Substitutions in a minibinder designed against bacterial chorismate mutase

The starting design is a 71-residue minibinder whose two helices lie against a largely helical surface of a bacterial chorismate mutase.

Target sequence: MKPVSVCASLAEVRANIDRIDRQIVELLAERIGYVKQAPRFKNSADEVRIEERIEEVVSNVVARARECGACPDLVERIYRELIDAHIDLETAEYAALHGGEPSGRKA

Starting binder sequence: QADDDDDDDDDEEIERLYRQVGRALARFLAAEANGDDGNLEELADNVIRLLRRFRRAIRRRARRRAGAADQ

Predicted complex (target, then binder):
Amino acid sequence: MKPVSVCASLAEVRANIDRIDRQIVELLAERIGYVKQAPRFKNSADEVRIEERIEEVVSNVVARARECGACPDLVERIYRELIDAHIDLETAEYAALHGGEPSGRKA
Amino acid sequence: QADDDDDDDDDEEIERLYRQVGRALARFLAAEANGDDGNLEELADNVIRLLRRFRRAIRRRARRRAGAADQ
């Protein structure tokens, strides 16, 4: 983790926060981009949510939190909700890709 | 009719909420880096609350798309 620079002004603090905000949003958007690709490699909706994979991701981010001196319990709470949010998105993408139209249209 | 309006509204809400998640996460990470432990739990709770709103918005859009097809 990069050390935080000592700022000389409120304007400098805000500029750094704005930079971090942009970087986080960009990384989240990138993550979603890959999540949206996953359904084309899956053969059933059940493959969208894999508990073993969820626990692997959580374990990795908790390990990184400990290495960086972050709070692992809070990081885990956030990442479990983020993973669930991305799974909800992927579920919708799977349905769209594999003919999961609203039931009225299938009739 | 304004079927585009409903989809655009849902898509805009979802996109707006995800940007809010990103900003909330940035505030949490900044507080963590500064050692501001007194605020961390509240900031984490805010991220989680926004993620839950994002999830509800996705599910709501899916229900609306299913309901429109039934009509």
């Amino acid at each position: 983790m990069k050390p935080v620079s000592v700022c000389a002004s409120l304007a400098e603090v805000r500029a750094n926060i704005d930079r971090i905000d942009r970087q986080i949003v960009e990384l989240l958007a990138e993550r979603i981009g890959y999540v949206k690709q996953a359904p084309r490699f899956k053969n059933s909706a059940d493959e969208v949510r894999i508990e073993e994979r969820i626990e692997e991701v959580v374990s990795n981010v908790v390990a990184r939190a400990r290495e960086c001196g972050a709070c692992p319990d809070l990081v885990e709470r956030i990442y479990r909700e983020l993973i669930d949010a991305h799974i909800d998105l992927e579920t919708a993408e799977y349905a769209a890709l594999h003919g999961g139209e609203p039931s009225g249209r299938k009739a | 009719q304004a079927d585009d309006d409903d989809d655009d509204d849902d898509d805009e809400e979802i996109e707006r909420l995800y940007r809010q998640v990103g900003r909330a996460l940035a505030r949490f990470l900044a507080a963590e880096a500064n050692g501001d432990d007194g605020n961390l739990e509240e900031l984490a709770d805010n991220v989680i609350r926004l993620l839950r709103r994002f999830r509800r918005a996705i599910r709501r859009r899916a229900r609306r798309r299913a309901g429109a097809a039934d009509q």

Binder helix 1 runs across target Asp21, Ile24, Leu28 and Ile32 and reaches the loop at Ala70 and Cys71. Helix 2 follows the target helix from Leu74 to Leu89, combining hydrophobic packing with salt bridges. All structures, and all gains, losses and neutral effects, are computed rather than measured. Each variant is made from and compared with the template, the best design so far; substituted residues always belong to the binder.

Variant 1. Ala44Arg replaces a methyl group resting on target Leu74 and Ile78, and Arg65Lys alters a residue with no stable target contact. The pair is computed to be unfavorable and is dropped. The variant cannot be placed reliably on the target, but a long, charged side chain plausibly suits this hydrophobic patch poorly.

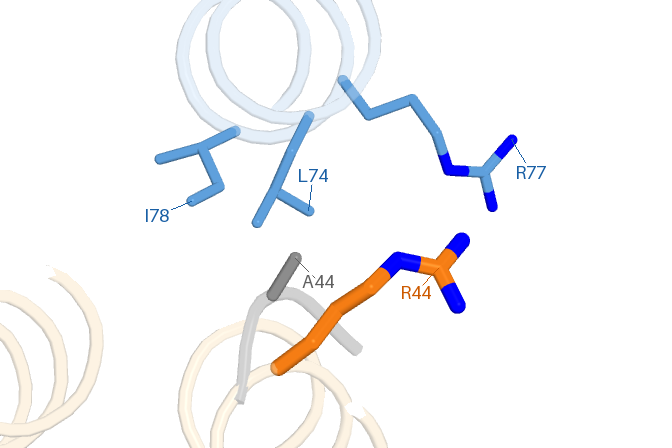
Ala44Arg, with the old side chain in gray, the new one in orange and target Leu74, Arg77 and Ile78 in blue. These views use one predicted model apiece and draw its polar contacts as dashes; the discussion ignores those that don't recur across predictions.

Variant 2. Tyr18Leu, Arg23Lys and Ala44Gly are combined. Tyr18 lies against target Leu28 and Ile32 and hydrogen-bonds to His86 and the Leu28 backbone; Ala44 meets target Leu74 and Ile78, while Arg23 has no consistent partner. The predicted effect is negative, and the template stands. No dependable model of the complex emerges. Glycine may cost both packing and helix stability, although its effect is not isolated.

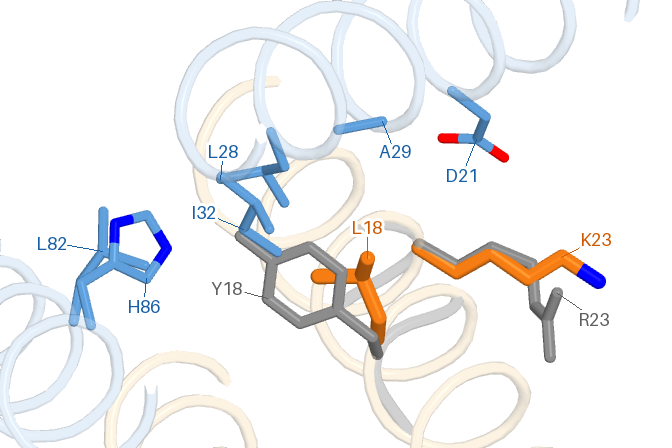
Tyr18Leu and Arg23Lys beside target Asp21, Leu28, Ile32 and His86.

Variant 3. Phe28Val shrinks a side chain covering target Leu74 and Ile78, and Glu41Asp shortens one that forms a salt bridge with target Arg77. The computed effect is neutral, and neither is retained. The new contacts are uncertain, so the apparent tolerance has no structural explanation.

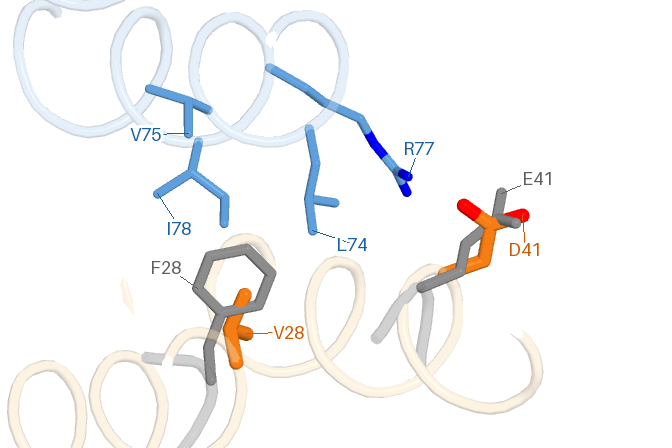
Phe28Val and Glu41Asp with target Leu74, Val75, Arg77 and Ile78.

Variant 4. Arg55Lys is paired with Asp70Glu. Arg55 forms salt bridges with target Glu81, Asp84 and Asp88 and leans on Asp84 and Ala85, whereas binder Asp70 makes no lasting contact. The variant is computed to be unfavorable and is set aside. Its placement is unresolved, but lysine may span the acidic cluster less well than arginine's broad guanidinium group.

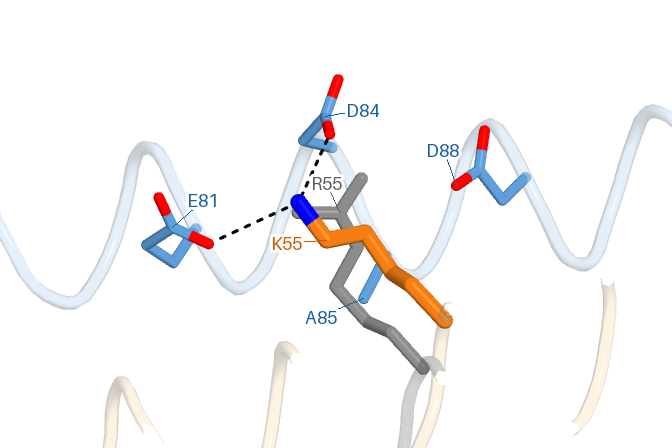
Arg55Lys among target Glu81, Asp84, Ala85 and Asp88.

Variant 5. Ala26Asn changes a residue lying against target Asp21. Glu32Tyr changes one that touches target Ala70 and hydrogen-bonds to the Cys71 backbone. Essentially no change is predicted, and the template is kept. The model is too uncertain to show how either larger side chain is accommodated.

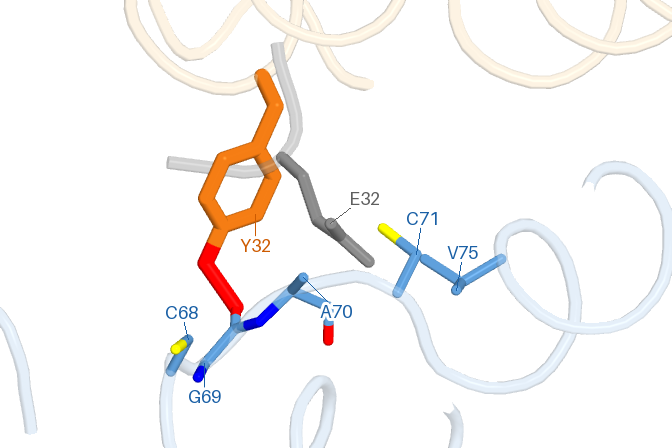
Glu32Tyr near target Cys68, Gly69, Ala70, Cys71 and Val75.

Variant 6. Gly22Ile adds bulk where the binder just grazes target Ile24, Val25 and Leu28, while Arg52Gly removes packing and a salt bridge with target Glu81. Together they have a negative predicted effect and are discarded. With no trustworthy arrangement to inspect, crowding at position 22, the missing charge and a more flexible helix 2 are all possible causes.

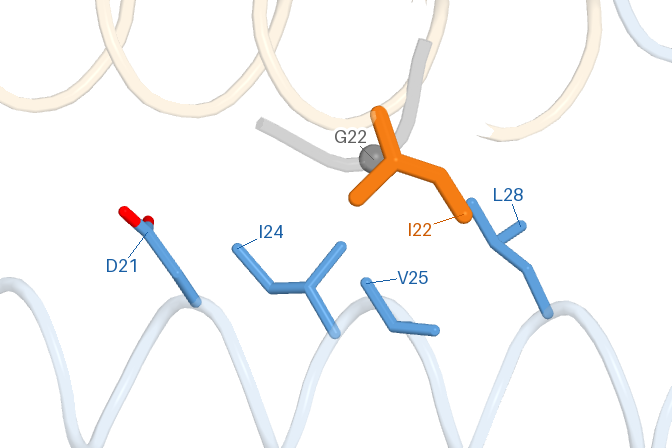
Gly22Ile facing target Asp21, Ile24, Val25 and Leu28.

Variant 7. Gly22Met enlarges the same glycine near target Ile24, Val25 and Leu28, and Arg55His replaces the partner of target Glu81, Asp84 and Asp88. The combination is computed to be unfavorable, leaving the template unchanged. New contacts cannot be assigned. Histidine, shorter and mostly uncharged, probably serves the acidic cluster poorly, and methionine may lack room.

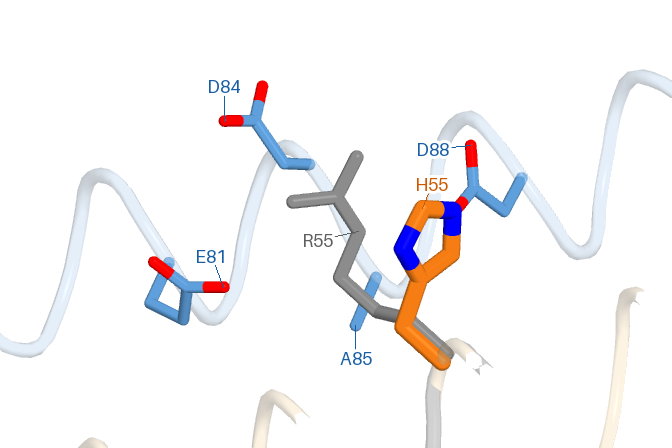
Arg55His, with the variant laid onto the template's pose, beside target Glu81, Asp84, Ala85 and Asp88.

Variant 8. Tyr18Phe removes the hydroxyl that bonds to target His86 and the Leu28 backbone, and Glu41Asp shortens the partner of target Arg77. The predicted effect is negative, so neither is adopted. No reliable geometry is available. Because Glu41Asp was part of neutral variant 3, suspicion falls on Phe18, although the accompanying substitutions differ.

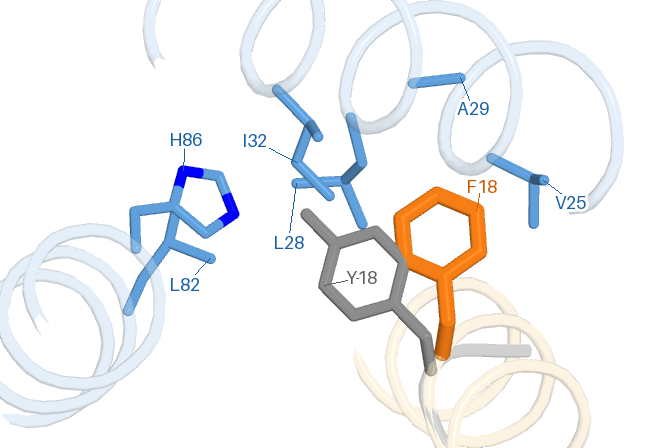
Tyr18Phe with target Leu28, Ile32, Leu82 and His86.

Variant 9. Val47Leu alters a contact with target Ile78, and Ile58Leu alters one with target Asp88 and Leu89. The pair is computed to be unfavorable and is not carried forward. How it sits on the target is unclear. Both substitutions preserve hydrophobicity, which suggests that side-chain size or branching matters at one or both sites.

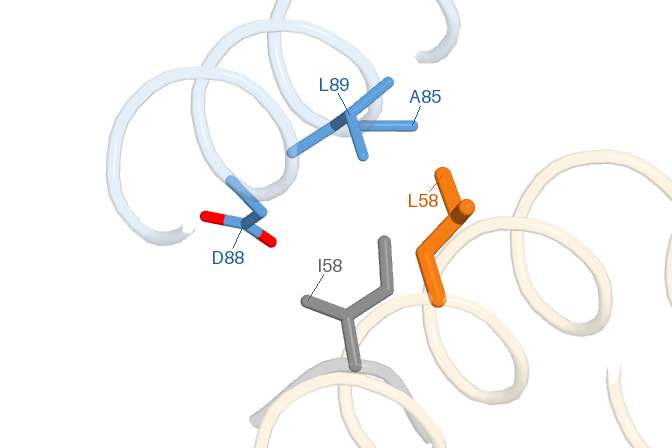
Ile58Leu next to target Ala85, Asp88 and Leu89.

Variant 10. Tyr18Thr removes the ring that contacts target Leu28, Ile32 and His86, and Val21Thr changes a residue in marginal contact with target Leu28. The predicted effect is strongly positive, and this variant becomes the template. Thr18 only brushes target Leu28, Ala29 and Ile32, and Thr21 remains marginal. Elsewhere, binder Phe54 gains packing against target Ile32, and binder Arg61 gains a salt bridge with target Glu93. Removing the ring may let helix 2 settle more closely, though neither substitution is tested alone. The tyrosine's hydrogen bonds appear dispensable.

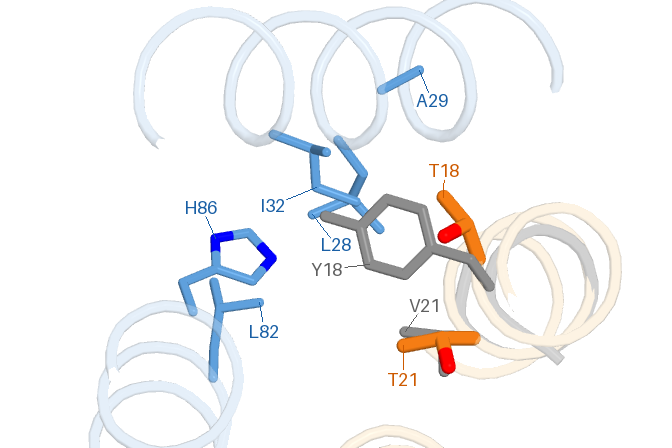
Tyr18Thr and Val21Thr with target Leu28, Ala29, Ile32 and His86.

Variant 11. Leu40Arg, Phe54Tyr and Arg55Ile are made together. Leu40 skims target Leu74, Phe54 rests on target Ile32 and Ala85, and Arg55 pairs with target Glu81, Asp84 and Asp88. The set is computed to be strongly unfavorable and is rejected. The complex is poorly defined, but isoleucine cannot form arginine's salt bridges, and the other substitutions bring polar groups toward hydrophobic surface. Any of these could contribute.

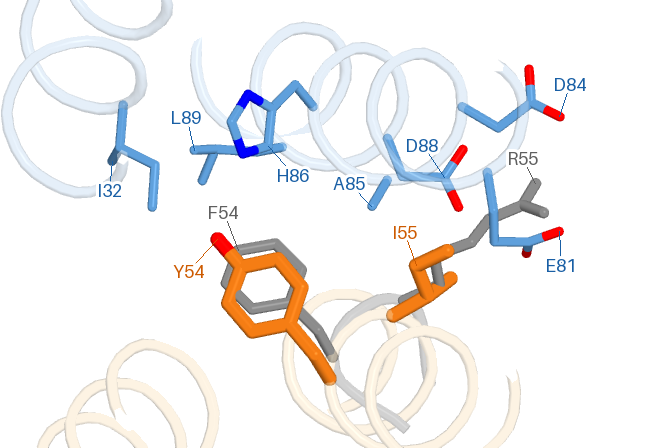
Arg55Ile and Phe54Tyr, with the variant laid onto the template's pose, near target Ile32, Glu81, Asp84, Ala85 and Asp88.

Variant 12. Ala30His enlarges a residue with no regular target partner, and Leu40Ala trims one at the edge of target Leu74. The pair is computed to be favorable, and both enter the template. His30 lies against target Ile17 and hydrogen-bonds to Asp21, while Ala40 still only skims target Leu74. Binder Glu32 also gains packing with target Cys71, and binder Glu41 with target Leu74. Histidine's ability to combine ring packing with a hydrogen bond is a likely contributor, but the smaller residue at position 40 may also help.

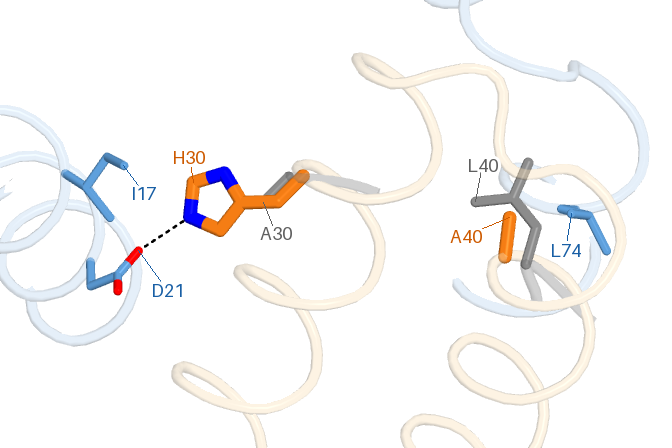
Ala30His and Leu40Ala with target Ile17, Asp21 and Leu74.

Variant 13. Leu25Gln, Phe54Gln and Arg61Lys are combined. Leu25 contacts target Ile24 and Ile78, Phe54 contacts target Ile32 and Ala85, and Arg61 pairs with target Glu93. A large negative effect is predicted, and the template stays. Although the new contacts are undetermined, polar amides at hydrophobic sites probably give up packing and are costly to bury.

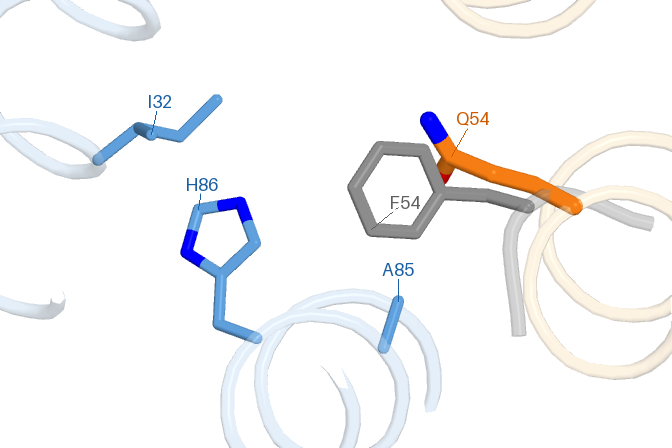
Phe54Gln beside target Ile32, Ala85 and His86.

Variant 14. Gly22Ile is joined by Asp45Glu and Ala69Tyr. Gly22 lightly touches target Ile24, Val25 and Leu28, Asp45 forms a salt bridge with target Arg77, and Ala69 has no persistent contact. The result is computed to be strongly unfavorable, and none is kept. No credible placement is found. Every variant that enlarges Gly22 fares worse, suggesting limited space there, though each carries other substitutions.

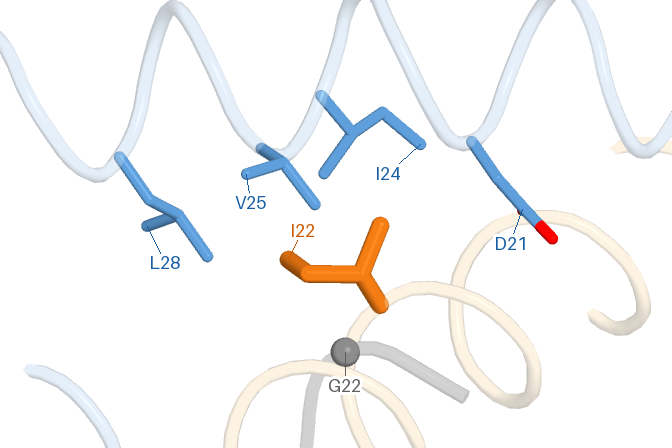
Gly22Ile alongside target Asp21, Ile24, Val25 and Leu28.

Variant 15. Arg19Met replaces a residue resting on target Val25, and Arg61Gln removes the charge paired with target Glu93. The predicted effect is neutral, so the template is retained. Met19 only grazes target Val25, and Gln61 has no stable partner. These contacts seem to contribute little, which also makes Arg61Lys an unlikely main cause of the loss in variant 13.

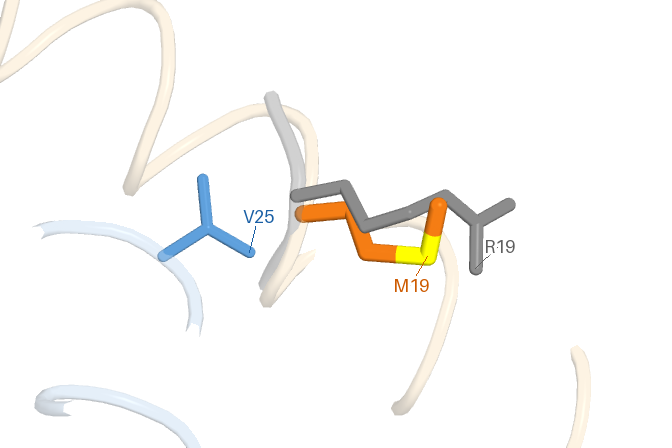
Arg19Met next to target Val25.

Variant 16. Glu32Val, Ala33Gly and Ile58Val are introduced. Glu32 lies against target Ala70 and Cys71 and bonds to the Cys71 backbone, Ala33 has no regular contact, and Ile58 meets target Asp88 and Leu89. The predicted effect is positive, and all three pass into the template. Val32 keeps the loop packing without the hydrogen bond, Val58 keeps the same partners, and binder Arg55 loses its packing against target Asp88 while retaining the salt bridge. A compact, nonpolar residue may be easier to bury against the loop than glutamate, but the contacts alone do not explain the gain.

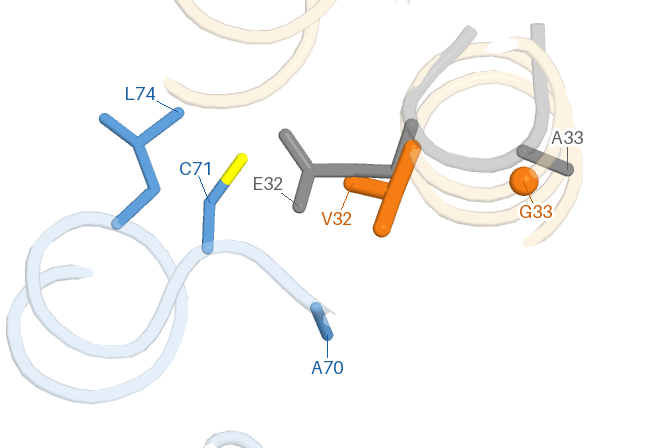
Glu32Val and Ala33Gly with target Ala70, Cys71 and Leu74.

Variant 17. Leu29Met, Val32Thr and Val58Leu are made together. Leu29 just reaches target Ile24, Val32 sits on target Ala70 and Cys71, and Val58 on target Asp88 and Leu89. The variant is computed to be strongly unfavorable and is discarded. Met29 brushes target Ala70 instead, Thr32 trades packing against target Cys71 for a backbone hydrogen bond, and Leu58 keeps the same neighbors. Leucine at position 58 also accompanied the loss in variant 9, hinting at a preference for β-branched side chains, although the cause is not isolated.

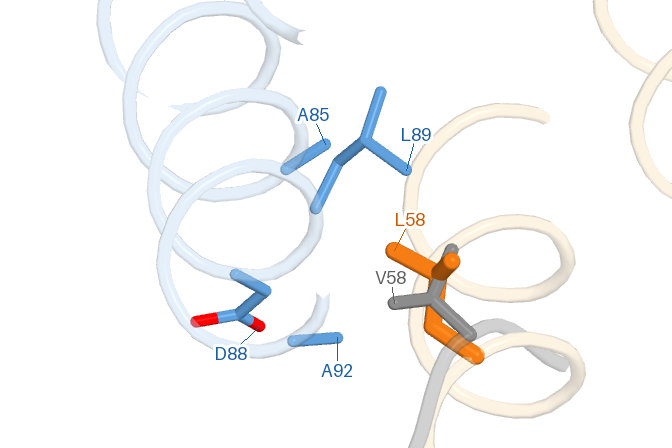
Val58Leu near target Ala85, Asp88, Leu89 and Ala92.

Variant 18. Asp4Ala in helix 1 and Glu42Pro in helix 2 replace residues with no sustained target contact. No appreciable change is predicted, and neither is adopted. The new residues do not engage the target either, which may explain the result, although proline ordinarily strains a helix.

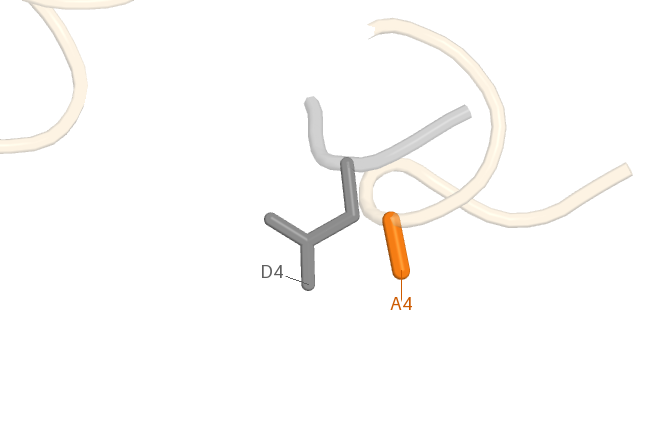
Asp4Ala, with no target residue close enough to be drawn.

The best design overall is variant 16, computed to be far more favorable than the start and modelled with a confident interface. It carries Tyr18Thr, Val21Thr, Ala30His, Glu32Val, Ala33Gly, Leu40Ala and Ile58Val.

Final binder sequence: QADDDDDDDDDEEIERLTRQTGRALARFLHAVGNGDDGNAEELADNVIRLLRRFRRAVRRRARRRAGAADQ

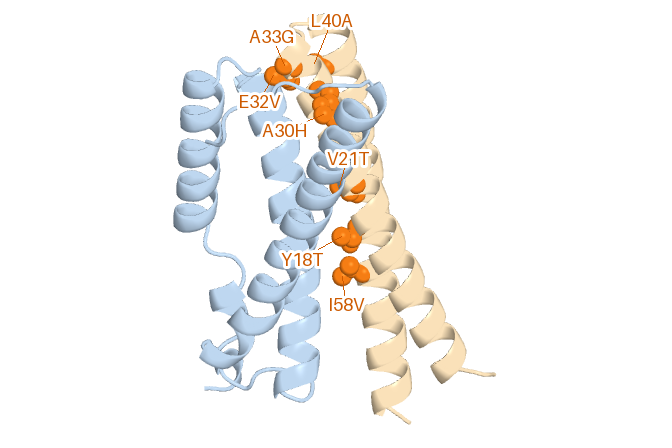
The final complex, with the target in pale blue, the binder in pale orange and side chains that differ from the start as orange spheres.

For this target, the predictions favor a hydrophobic core bordered by complementary charges. Binder Phe28, Ala44, Val47 and Ile48 gather around target Ile78, while binder Leu25, Leu51 and Phe54 cover target Ile24, Leu82 and Ile32, respectively. Along the border, binder Arg52, Arg55 and Arg59 face the acidic stretch of target Glu81, Asp84 and Asp88, and binder Asp45 pairs with target Arg77. The binder's charges at 19 and 61 appear less important.

The favored design also has threonines at 18 and 21, a histidine at 30 that reaches target Asp21, alanine at 40, and compact valines at 32 and 58. Because substitutions always come in groups, these individual preferences remain inferences. With that caveat, the predictions argue against enlarging Gly22, placing arginine or glycine at 44, adding polar groups at 25 or 54, using leucine at 58, and replacing Arg55, even with lysine.